An aspartate in a loop between two strands stood out at this binding site, a negative charge beside a largely hydrophobic patch of phenylalanine, isoleucine and valine. It belonged to an AbrB/MazE/SpoVT family DNA-binding domain-containing protein from Salipaludibacillus agaradhaerens, and the binder was a 115-residue nanobody. All structures here were predicted, and every effect on binding was judged from a model's assessment of the interface rather than measured.

Target sequence: MENAHHLTLINTHLTCTFSRHQTVRLPYELRKKLPFLQRESVSVIFGDNQHEIKIVRPGPESYHNEMSVNKNGTIRIPSEIKKFMSIKEGDVLSIFLFHNHEGLVLYRC

Starting nanobody: QVQLVESGGALVQPGGSLRLSCAASGFTVSSKAMRWYRQAPGKEREWVAGMAGGSDRTSYEDSVKGRFTISRDDARNTVYLQMNSLKPEDTAVYYCNVYVGRLYWGQGTQVTVSS

The two are predicted to dock like this:
């Protein structure tokens, strides 16, 4: 059941790691070719379950979910998401892409 | 199509209780992560509680843990926030929230805790 998103998403075959500073760094090769990641910020929100984080275009409805993307592709993960997923330093997240290229799912096995 | 409608906000005295409701349409609440947020005047909207899709896993902001309980009724497609031992600092507009292709928010319901 958790794999249903993997069947409808594009597997990038890339990963990122959750740091001790509550951040992830998106690989340059991914960020360079996806326009929504070249913005100053993204919306970082809960996935549908405790294994996923969604990263999408910010909009007027983003509010506190809007996070800066620094120039090396680093994004802070909101504390509520860390708590909900029980994610910790060193966890590796697989990166999946929406078919429309307007969002990502970070998945922890 | 996706719609969230909060209700149940009221004026209550400190120590009182309220139950908020978030009636959802256009999606099935049990399949999505559902969340409660609140916003006090002049402050940023802050997360209060969340419930996972596909399970009963819940989590809470530290300041409400032990006092607030999120739950859902799948037959009514509704999410609840039971708020006990209310304090003046709980005064805010409360919103429910879901992601279904994009973020959706309800219009909010006002909770005022005052003597």
């Amino acid at each position: 059941m958790e794999n249903a998103h993997h069947l409808t998403l594009i597997n990038t075959h890339l990963t990122c790691t959750f740091s001790r500073h509550q951040t992830v760094r998106l690989p340059y090769e991914l960020r360079k070719k996806l326009p929504f990641l070249q913005r100053e910020s993204v919306s970082v929100i809960f996935g549908d379950n405790q294994h996923e984080i969604k990263i999408v275009r910010p909009g007027p409805e983003s509010y506190h979910n809007e996070m800066s993307v620094n120039k090396n592709g680093t994004i802070r993960i909101p504390s509520e998401i860390k708590k909900f997923m029980s994610i910790k330093e060193g966890d590796v997240l697989s990166i999946f892409l929406f078919h429309n290229h307007e969002g990502l799912v970070l998945y922890r096995c | 199509q996706v719609q969230l409608v909060e209700s149940g906000g009221a004026l209550v005295q400190p120590g009182g209780s309220l139950r908020l409701s978030c009636a959802a349409s256009g999606f099935t609440v049990s399949s999505k992560a559902m969340r409660w947020y609140r916003q006090a005047p002049g402050k940023e909207r802050e997360w209060v509680a969340g419930m996972a899709g596909g399970s009963d896993r819940t989590s809470y902001e530290d300041s409400v843990k032990g006092r607030f309980t999120i739950s859902r009724d799948d037959a009514r497609n509704t999410v609840y926030l039971q708020m006990n031992s209310l304090k003046p600092e709980d005064t805010a507009v409360y919103y429910c929230n879901v992601y279904v292709g994009r973020l959706y928010w309800g219009q909010g319901t006002q909770v005022t805790v005052s003597s």

Residues are numbered sequentially along each chain, not by an antibody scheme. In the starting model, the nanobody's CDR1 and CDR2 met that aspartate, Asp48, along with the target's Phe46 on the preceding strand and Phe84 on a helix. CDR3 lay against the target's strand residues Ile45, Lys54 and Val56, while framework residues reached its helix at Glu80 and Lys83 and its loop from Glu61 to His64. Each candidate carried a single change to the nanobody and was compared with the template, meaning the best design up to that point.

The first candidate, Arg35Tyr in CDR1, ranked about level with the starting design. The arginine had rested against the target's Phe46, and the tyrosine did the same while adding a hydrogen bond to the backbone of the target's Gly47. An extra hydrogen bond need not be a net gain, since both partners must give up water to form it. The template kept its arginine.

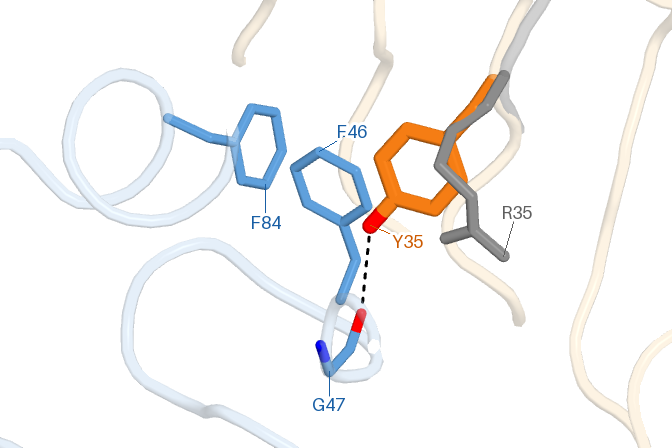
Arg35Tyr beside the target's Phe46, Gly47 and Phe84, with the old side chain in gray, the new one in orange and the target's residues in blue. Throughout, dashed lines are the polar contacts of just the one model drawn; the text goes by what most predictions agree on, which may be fewer bonds.

With Tyr99Met in CDR3, computed binding went down. The tyrosine had lain across the target's Ile45, Lys54 and Val56, whereas the methionine version could not be placed with confidence. Methionine is hydrophobic too, but it is narrow and flexible, and it probably could not replace a broad, rigid ring on this strand surface.

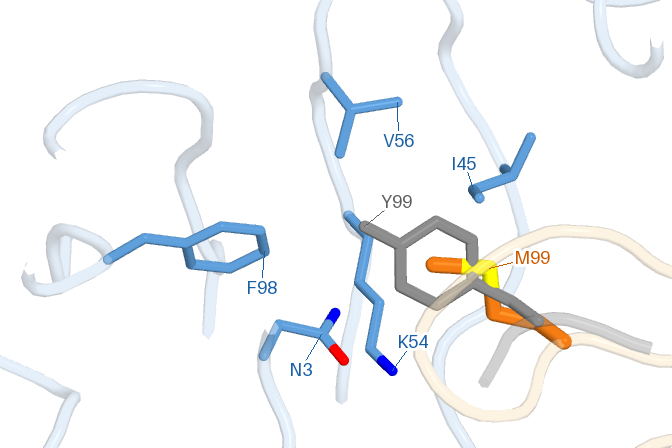
Tyr99Met near the target's Ile45, Lys54, Val56 and Phe98.

Lys32Glu, in CDR1, ranked far worse. The lysine had formed a salt bridge with the target's Asp48, and with glutamate there the prediction gave no reliable arrangement of the complex. Reversing the charge would both remove that attraction and bring like charges together, a plausible reason for so large a drop.

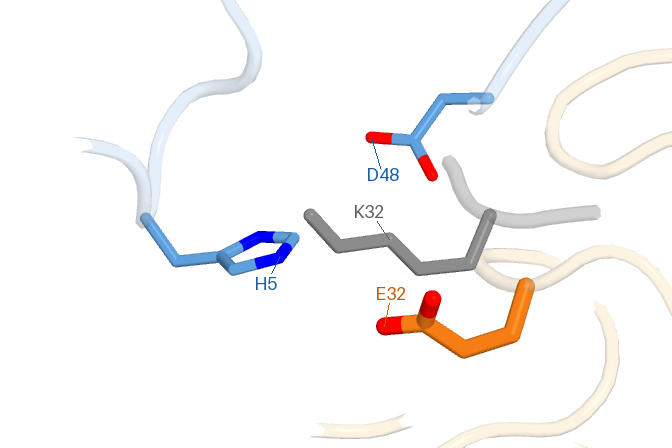
Lys32Glu with the target's Asp48 and His5.

Arg35Trp left computed binding essentially unchanged. The indole kept the arginine's contact with the target's Phe46 and extended to Phe84 as well. Position 35 evidently had room for a large aromatic side chain, but as with tyrosine, the added contact brought no advantage, and the change was not kept.

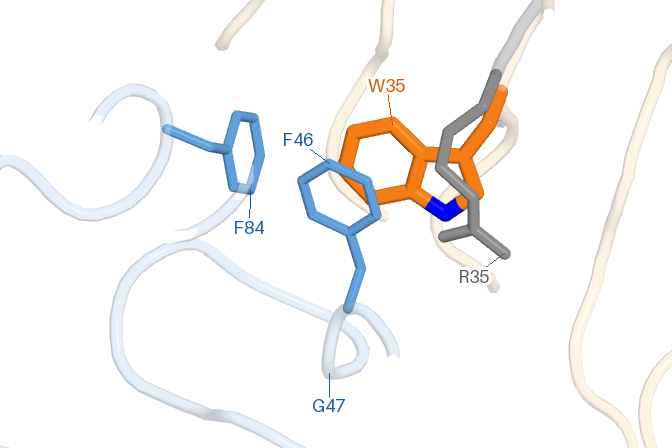
Arg35Trp with the target's Phe46, Gly47 and Phe84.

Computed binding fell steeply with Lys32Phe. The salt bridge to the target's Asp48 was no longer possible, and the nanobody's placement again became uncertain. Because phenylalanine is neutral, charge repulsion could not account for this result. Taken with the glutamate, it suggested that the positive charge of Lys32 was itself what mattered.

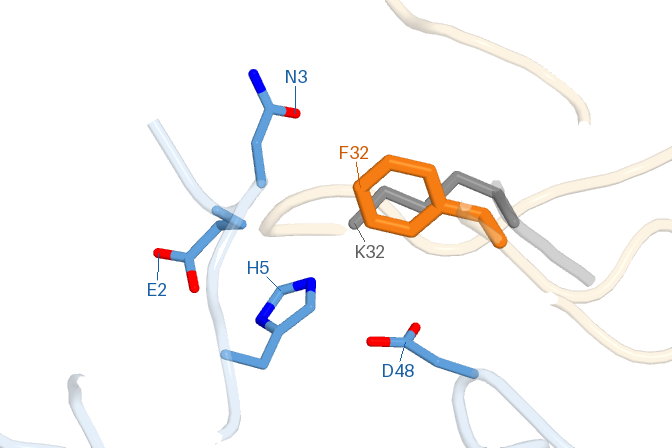
Lys32Phe with the target's Asp48, Glu2, Asn3 and His5.

In CDR2, Arg57Asn ranked much the same as the template. The arginine had lain against the target's Gln50 and made hydrogen bonds to Ser86 and the backbone of Phe84. The shorter asparagine gave up those bonds but stayed against Gln50 and hydrogen-bonded to it. In this setting the trade appeared to be even, and the arginine stayed.

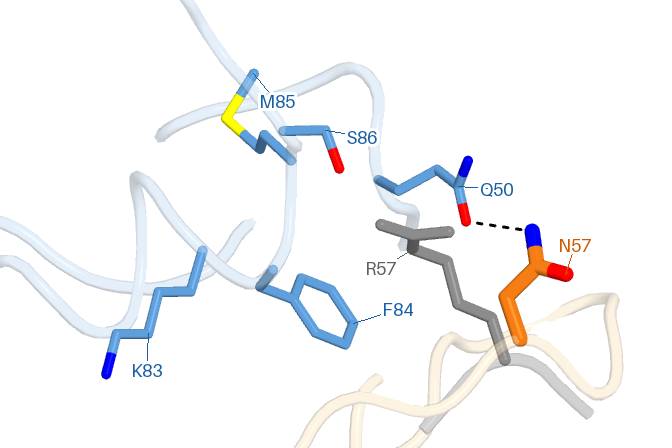
Arg57Asn with the target's Gln50 and the stretch from Lys83 to Ser86.

Gly53Pro, also in CDR2, ranked worse. The glycine had made a main-chain hydrogen bond with the backbone of the target's Asp48, and the proline version yielded no trustworthy model of the complex. Proline has no amide hydrogen to donate and sharply restricts backbone angles, so either property could have spoiled the close approach that glycine allowed.

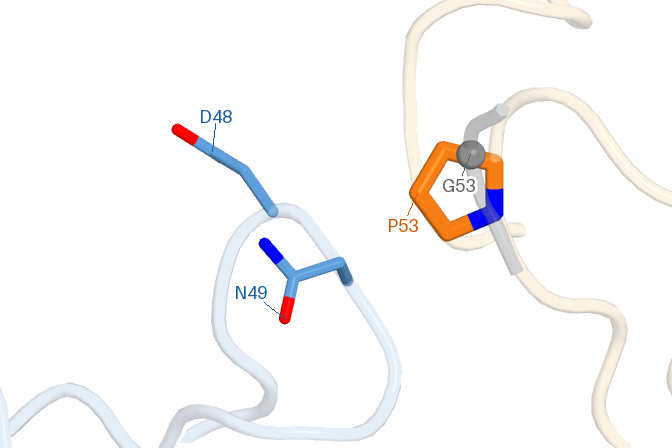
Gly53Pro next to the target's Asp48 and Asn49.

Ser31Asp in CDR1 made no appreciable difference to computed binding. The serine had only grazed the target's Asp48, and the aspartate did likewise. A negative charge was thus tolerated just one residue away from Lys32, presumably because this side chain lay at the rim of the interface.

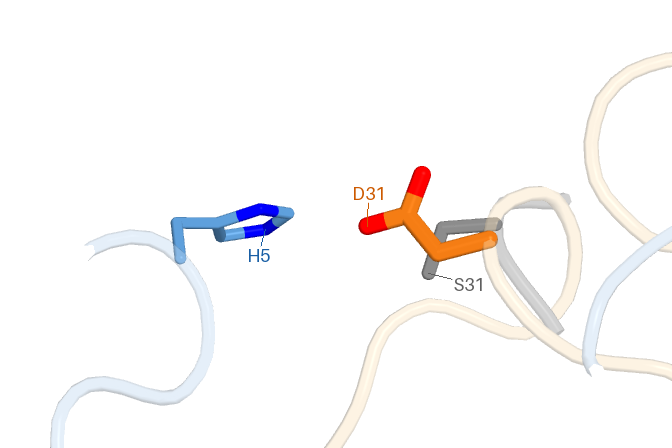
Ser31Asp near the target's His5.

The CDR2 change Ser59Thr also ranked on a par with the template. Serine and threonine both sat against the target's Phe84. The added methyl group was accommodated but seemed to find nothing useful to fill, so the serine remained.

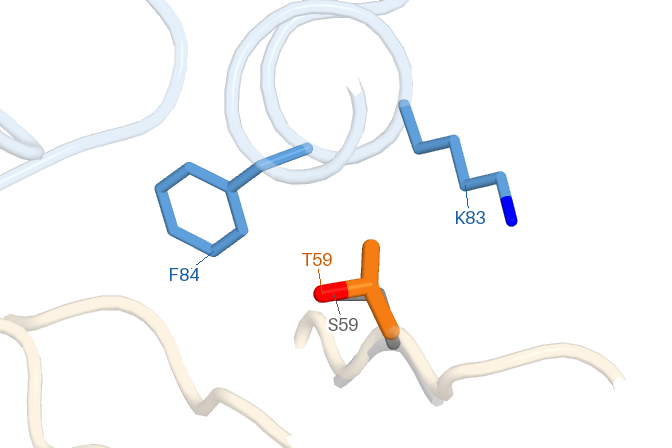
Ser59Thr beside the target's Lys83 and Phe84.

Leu103Lys, in CDR3, sent computed binding down by a wide margin. The leucine had nestled against the target's Ile45 and Glu61, and with lysine no dependable binding mode emerged. One might expect a lysine to pair with that glutamate, but the result suggested that nonpolar contact with Ile45 counted for more. A charged group is costly to bury against a hydrocarbon side chain.

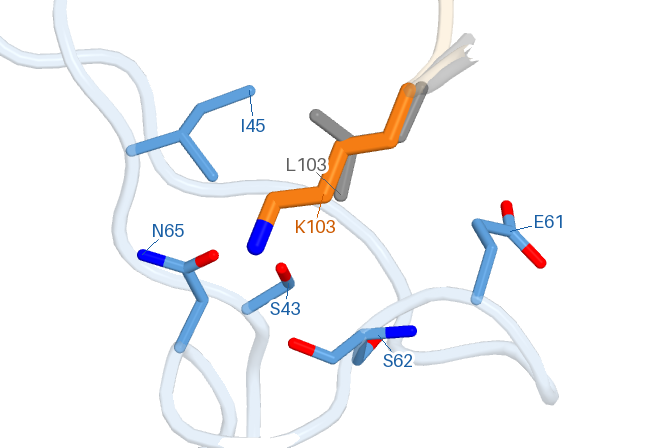
Leu103Lys, laid onto the template's pose, with the target's Ser43, Ile45, Glu61, Ser62 and Asn65.

Gly50Ala in CDR2 ranked far better. The glycine had scarcely reached the target's Phe84, whereas the alanine's methyl group sat against both Phe46 and Phe84. Elsewhere, the nanobody's Arg57 now also leaned on Phe84, and its framework Tyr37 lost contact with the target's His64. The likeliest reading was that the methyl filled a small hydrophobic gap between the rings, although alanine may also have steadied the backbone. This candidate became the template.

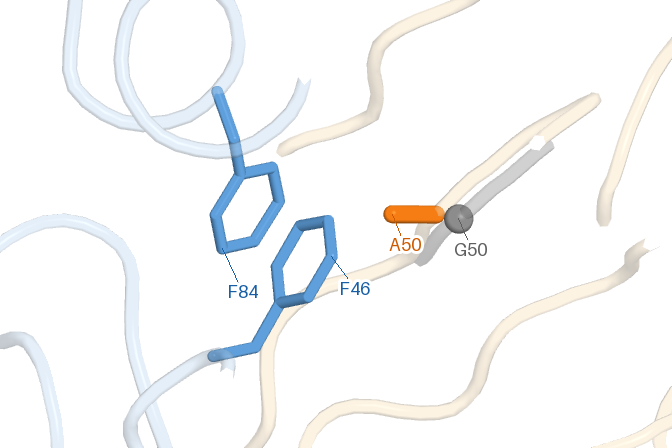
Gly50Ala with the target's Phe46 and Phe84.

On the new template, computed binding went down with Ser55Arg in CDR2. The serine had merely brushed the target's Gln50, and the arginine found no lasting partner. The losses lay elsewhere: the nanobody's Ala33 no longer made its main-chain hydrogen bond with the target's Asp48, and Arg57 lost both its contact with the target's Phe84 and a hydrogen bond to the backbone of Lys83. A long, charged side chain so near Arg57 may have disturbed how the loop was seated.

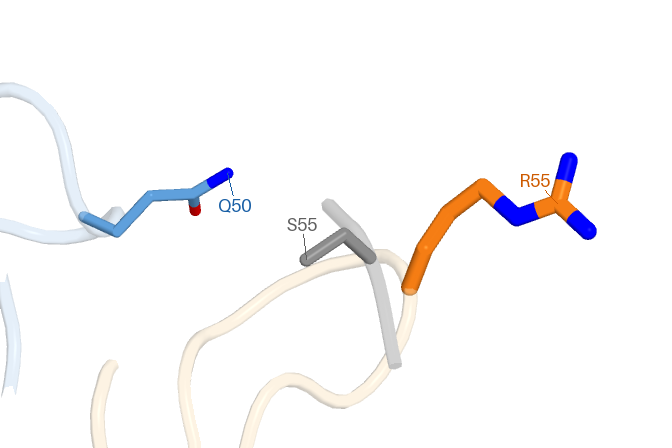
Ser55Arg near the target's Gln50.

Arg57Asn was then tried with Ala50 in place, and it ranked worse. In this template the arginine lay against the target's Gln50 and Phe84, with hydrogen bonds to Ser86 and the backbones of Lys83 and Phe84. The asparagine made only glancing contact with Gln50 and Phe84, and although the nanobody's Tyr37 regained the target's His64 and hydrogen-bonded to it, that did not compensate. The same change had been neutral earlier. Probably the arginine now had more to lose, while the asparagine no longer formed its own bond to Gln50.

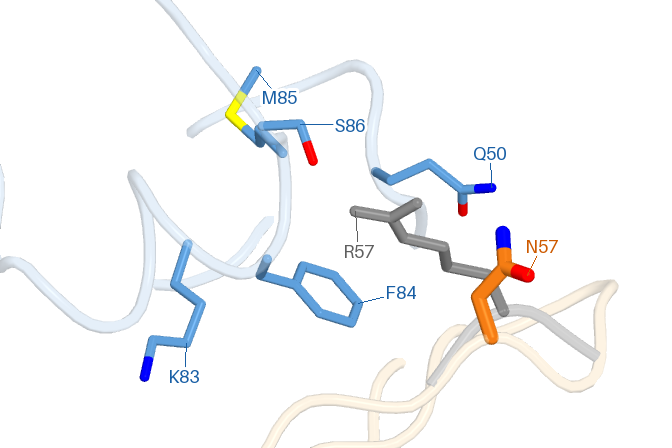
Arg57Asn on the Ala50 template, with the target's Gln50, Lys83, Phe84, Met85 and Ser86.

Tyr99Arg brought a large fall in computed binding. In place of the tyrosine's fit over the target's Ile45, Lys54 and Val56, the prediction offered no secure position for the nanobody. Like methionine, arginine lacked the aromatic ring, and it would also have put a positive charge beside Lys54 on an otherwise nonpolar patch. That may explain why it fared so poorly.

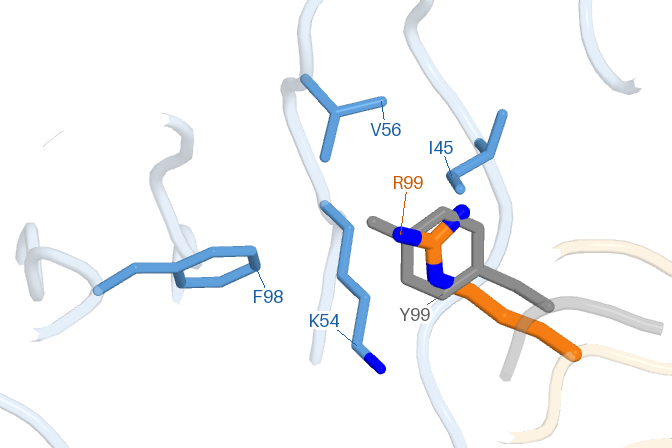
Tyr99Arg with the target's Ile45, Lys54, Val56 and Phe98.

With Arg57His, computed binding went up. The histidine retained the arginine's contacts with the target's Gln50 and Phe84 and its hydrogen bond to the Phe84 backbone, while giving up the bonds to Lys83 and Ser86. The contacts alone therefore did not explain the gain. A compact ring may have held the useful interactions with less loss of flexibility than arginine, while still reaching Phe84 as asparagine hardly could. His57 joined Ala50 in the template.

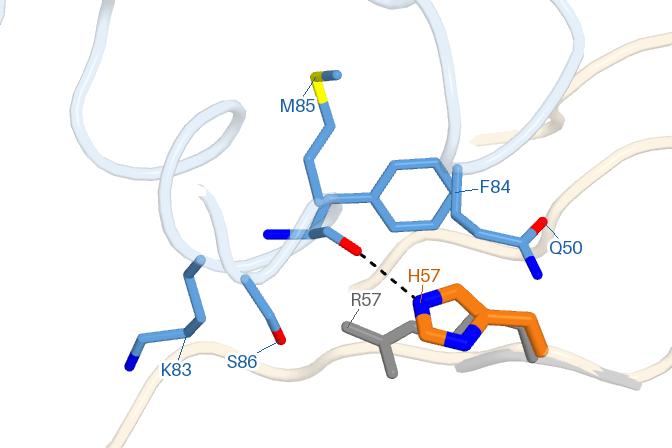
Arg57His with the target's Gln50, Lys83, Phe84, Met85 and Ser86.

Ser31Tyr ranked no differently from this template. Despite its size, the tyrosine had only the same marginal contact with the target's Asp48 as the serine. Its ring most likely pointed toward solvent, and it was not carried forward.

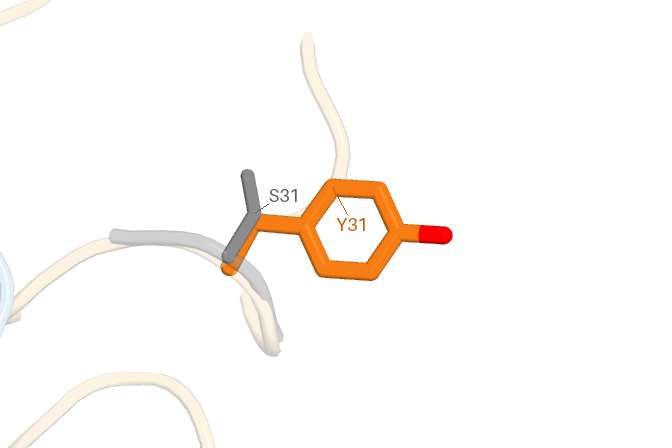
Ser31Tyr, with no target residue close enough to be drawn.

Arg35Lys ranked better. Lysine lay against the target's Phe46 just as arginine had, and the visible gain was elsewhere, where the backbone of the nanobody's framework Tyr60 formed a hydrogen bond to the target's Lys83. The slimmer side chain may have let the surfaces settle together in a way that arginine, tyrosine and tryptophan did not. That remained conjecture, particularly as the aromatics had been tried before Ala50 and His57 were present. Lys35 was added to the template.

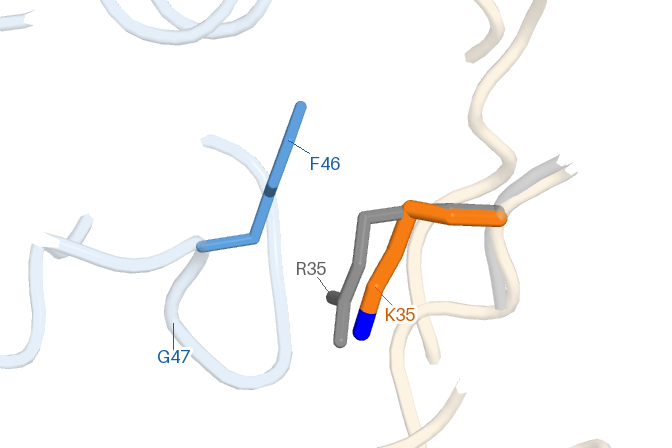
Arg35Lys beside the target's Phe46 and Gly47.

Computed binding held steady with Ser31Gly. Glycine skimmed the target's Asp48 as serine had, and the template was left as it stood. With an acid, a large aromatic and no side chain at all behaving alike, position 31 appeared to contribute little to the interface.

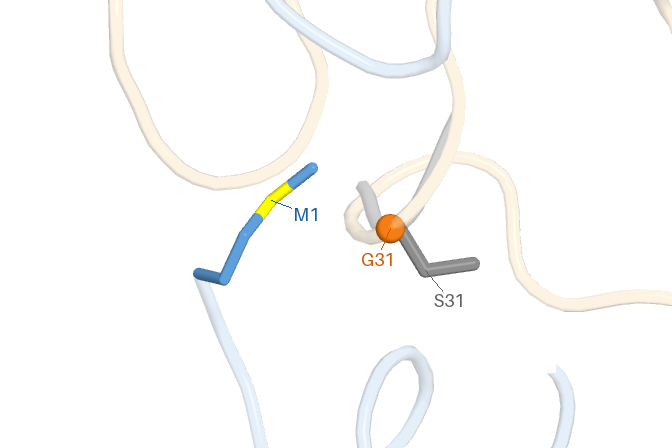
Ser31Gly near the target's Met1.

Tyr99Thr lowered computed binding. The threonine still touched the target's Ile45 but fell short of Lys54 and Val56, which the tyrosine had covered, and the new hydrogen bond from the nanobody's Tyr60 to the target's Lys83 disappeared. Together with methionine and arginine, this pointed to a need for the breadth of the ring. The tyrosine was retained.

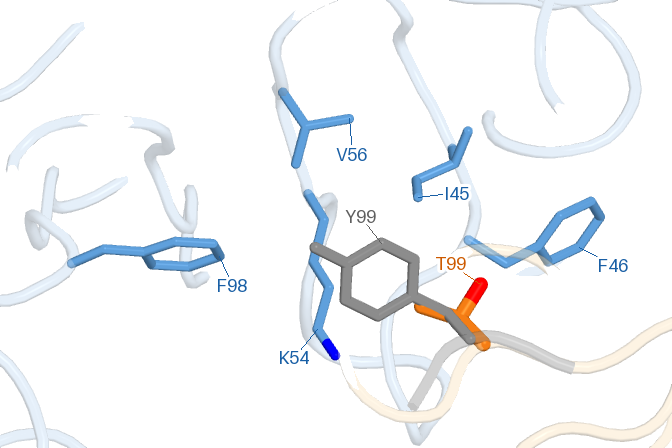
Tyr99Thr with the target's Ile45, Phe46, Lys54, Val56 and Phe98.

The best design overall thus combined Gly50Ala, Arg57His and Arg35Lys. It ranked far better than the starting nanobody, and its interface was predicted with confidence.

Final nanobody: QVQLVESGGALVQPGGSLRLSCAASGFTVSSKAMKWYRQAPGKEREWVAAMAGGSDHTSYEDSVKGRFTISRDDARNTVYLQMNSLKPEDTAVYYCNVYVGRLYWGQGTQVTVSS

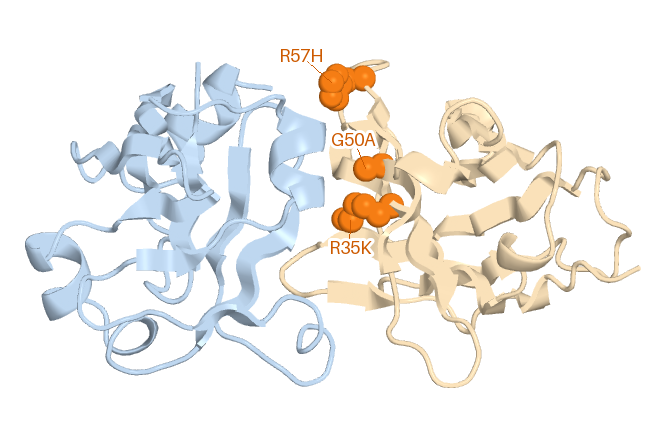
The whole final complex, with the target in pale blue, the nanobody in pale orange and the side chains that differ from the start as orange spheres.

The predictions favored a binder that fitted closely around the target's Phe46 and Phe84. On the nanobody, that meant a small nonpolar alanine at position 50, the source of the largest gain, with lysine at 35 against Phe46 and histidine at 57 against Gln50 and Phe84. For the target's Asp48, they favored a positive side chain at position 32 and a glycine at 53, whose backbone, like that of Ala33, hydrogen-bonded to the target's main chain. The strand surface around the target's Ile45 was best served by a broad aromatic at 99 and a hydrophobic leucine at 103. The framework's Trp47 against the target's Phe46 and helix, Asp62 paired with Lys83, and Trp105 against Glu61 and His64 also carried the modelled interface, though none was varied.

Position 31 tolerated everything tried, and neither threonine at 59 nor aromatic bulk at 35 added anything. What the predictions disfavored was removing or reversing the charge at 32, putting proline at 53 or arginine at 55, shortening 57 to asparagine once Ala50 was present, giving up the ring at 99, and bringing a positive charge onto the Ile45 patch from either 99 or 103.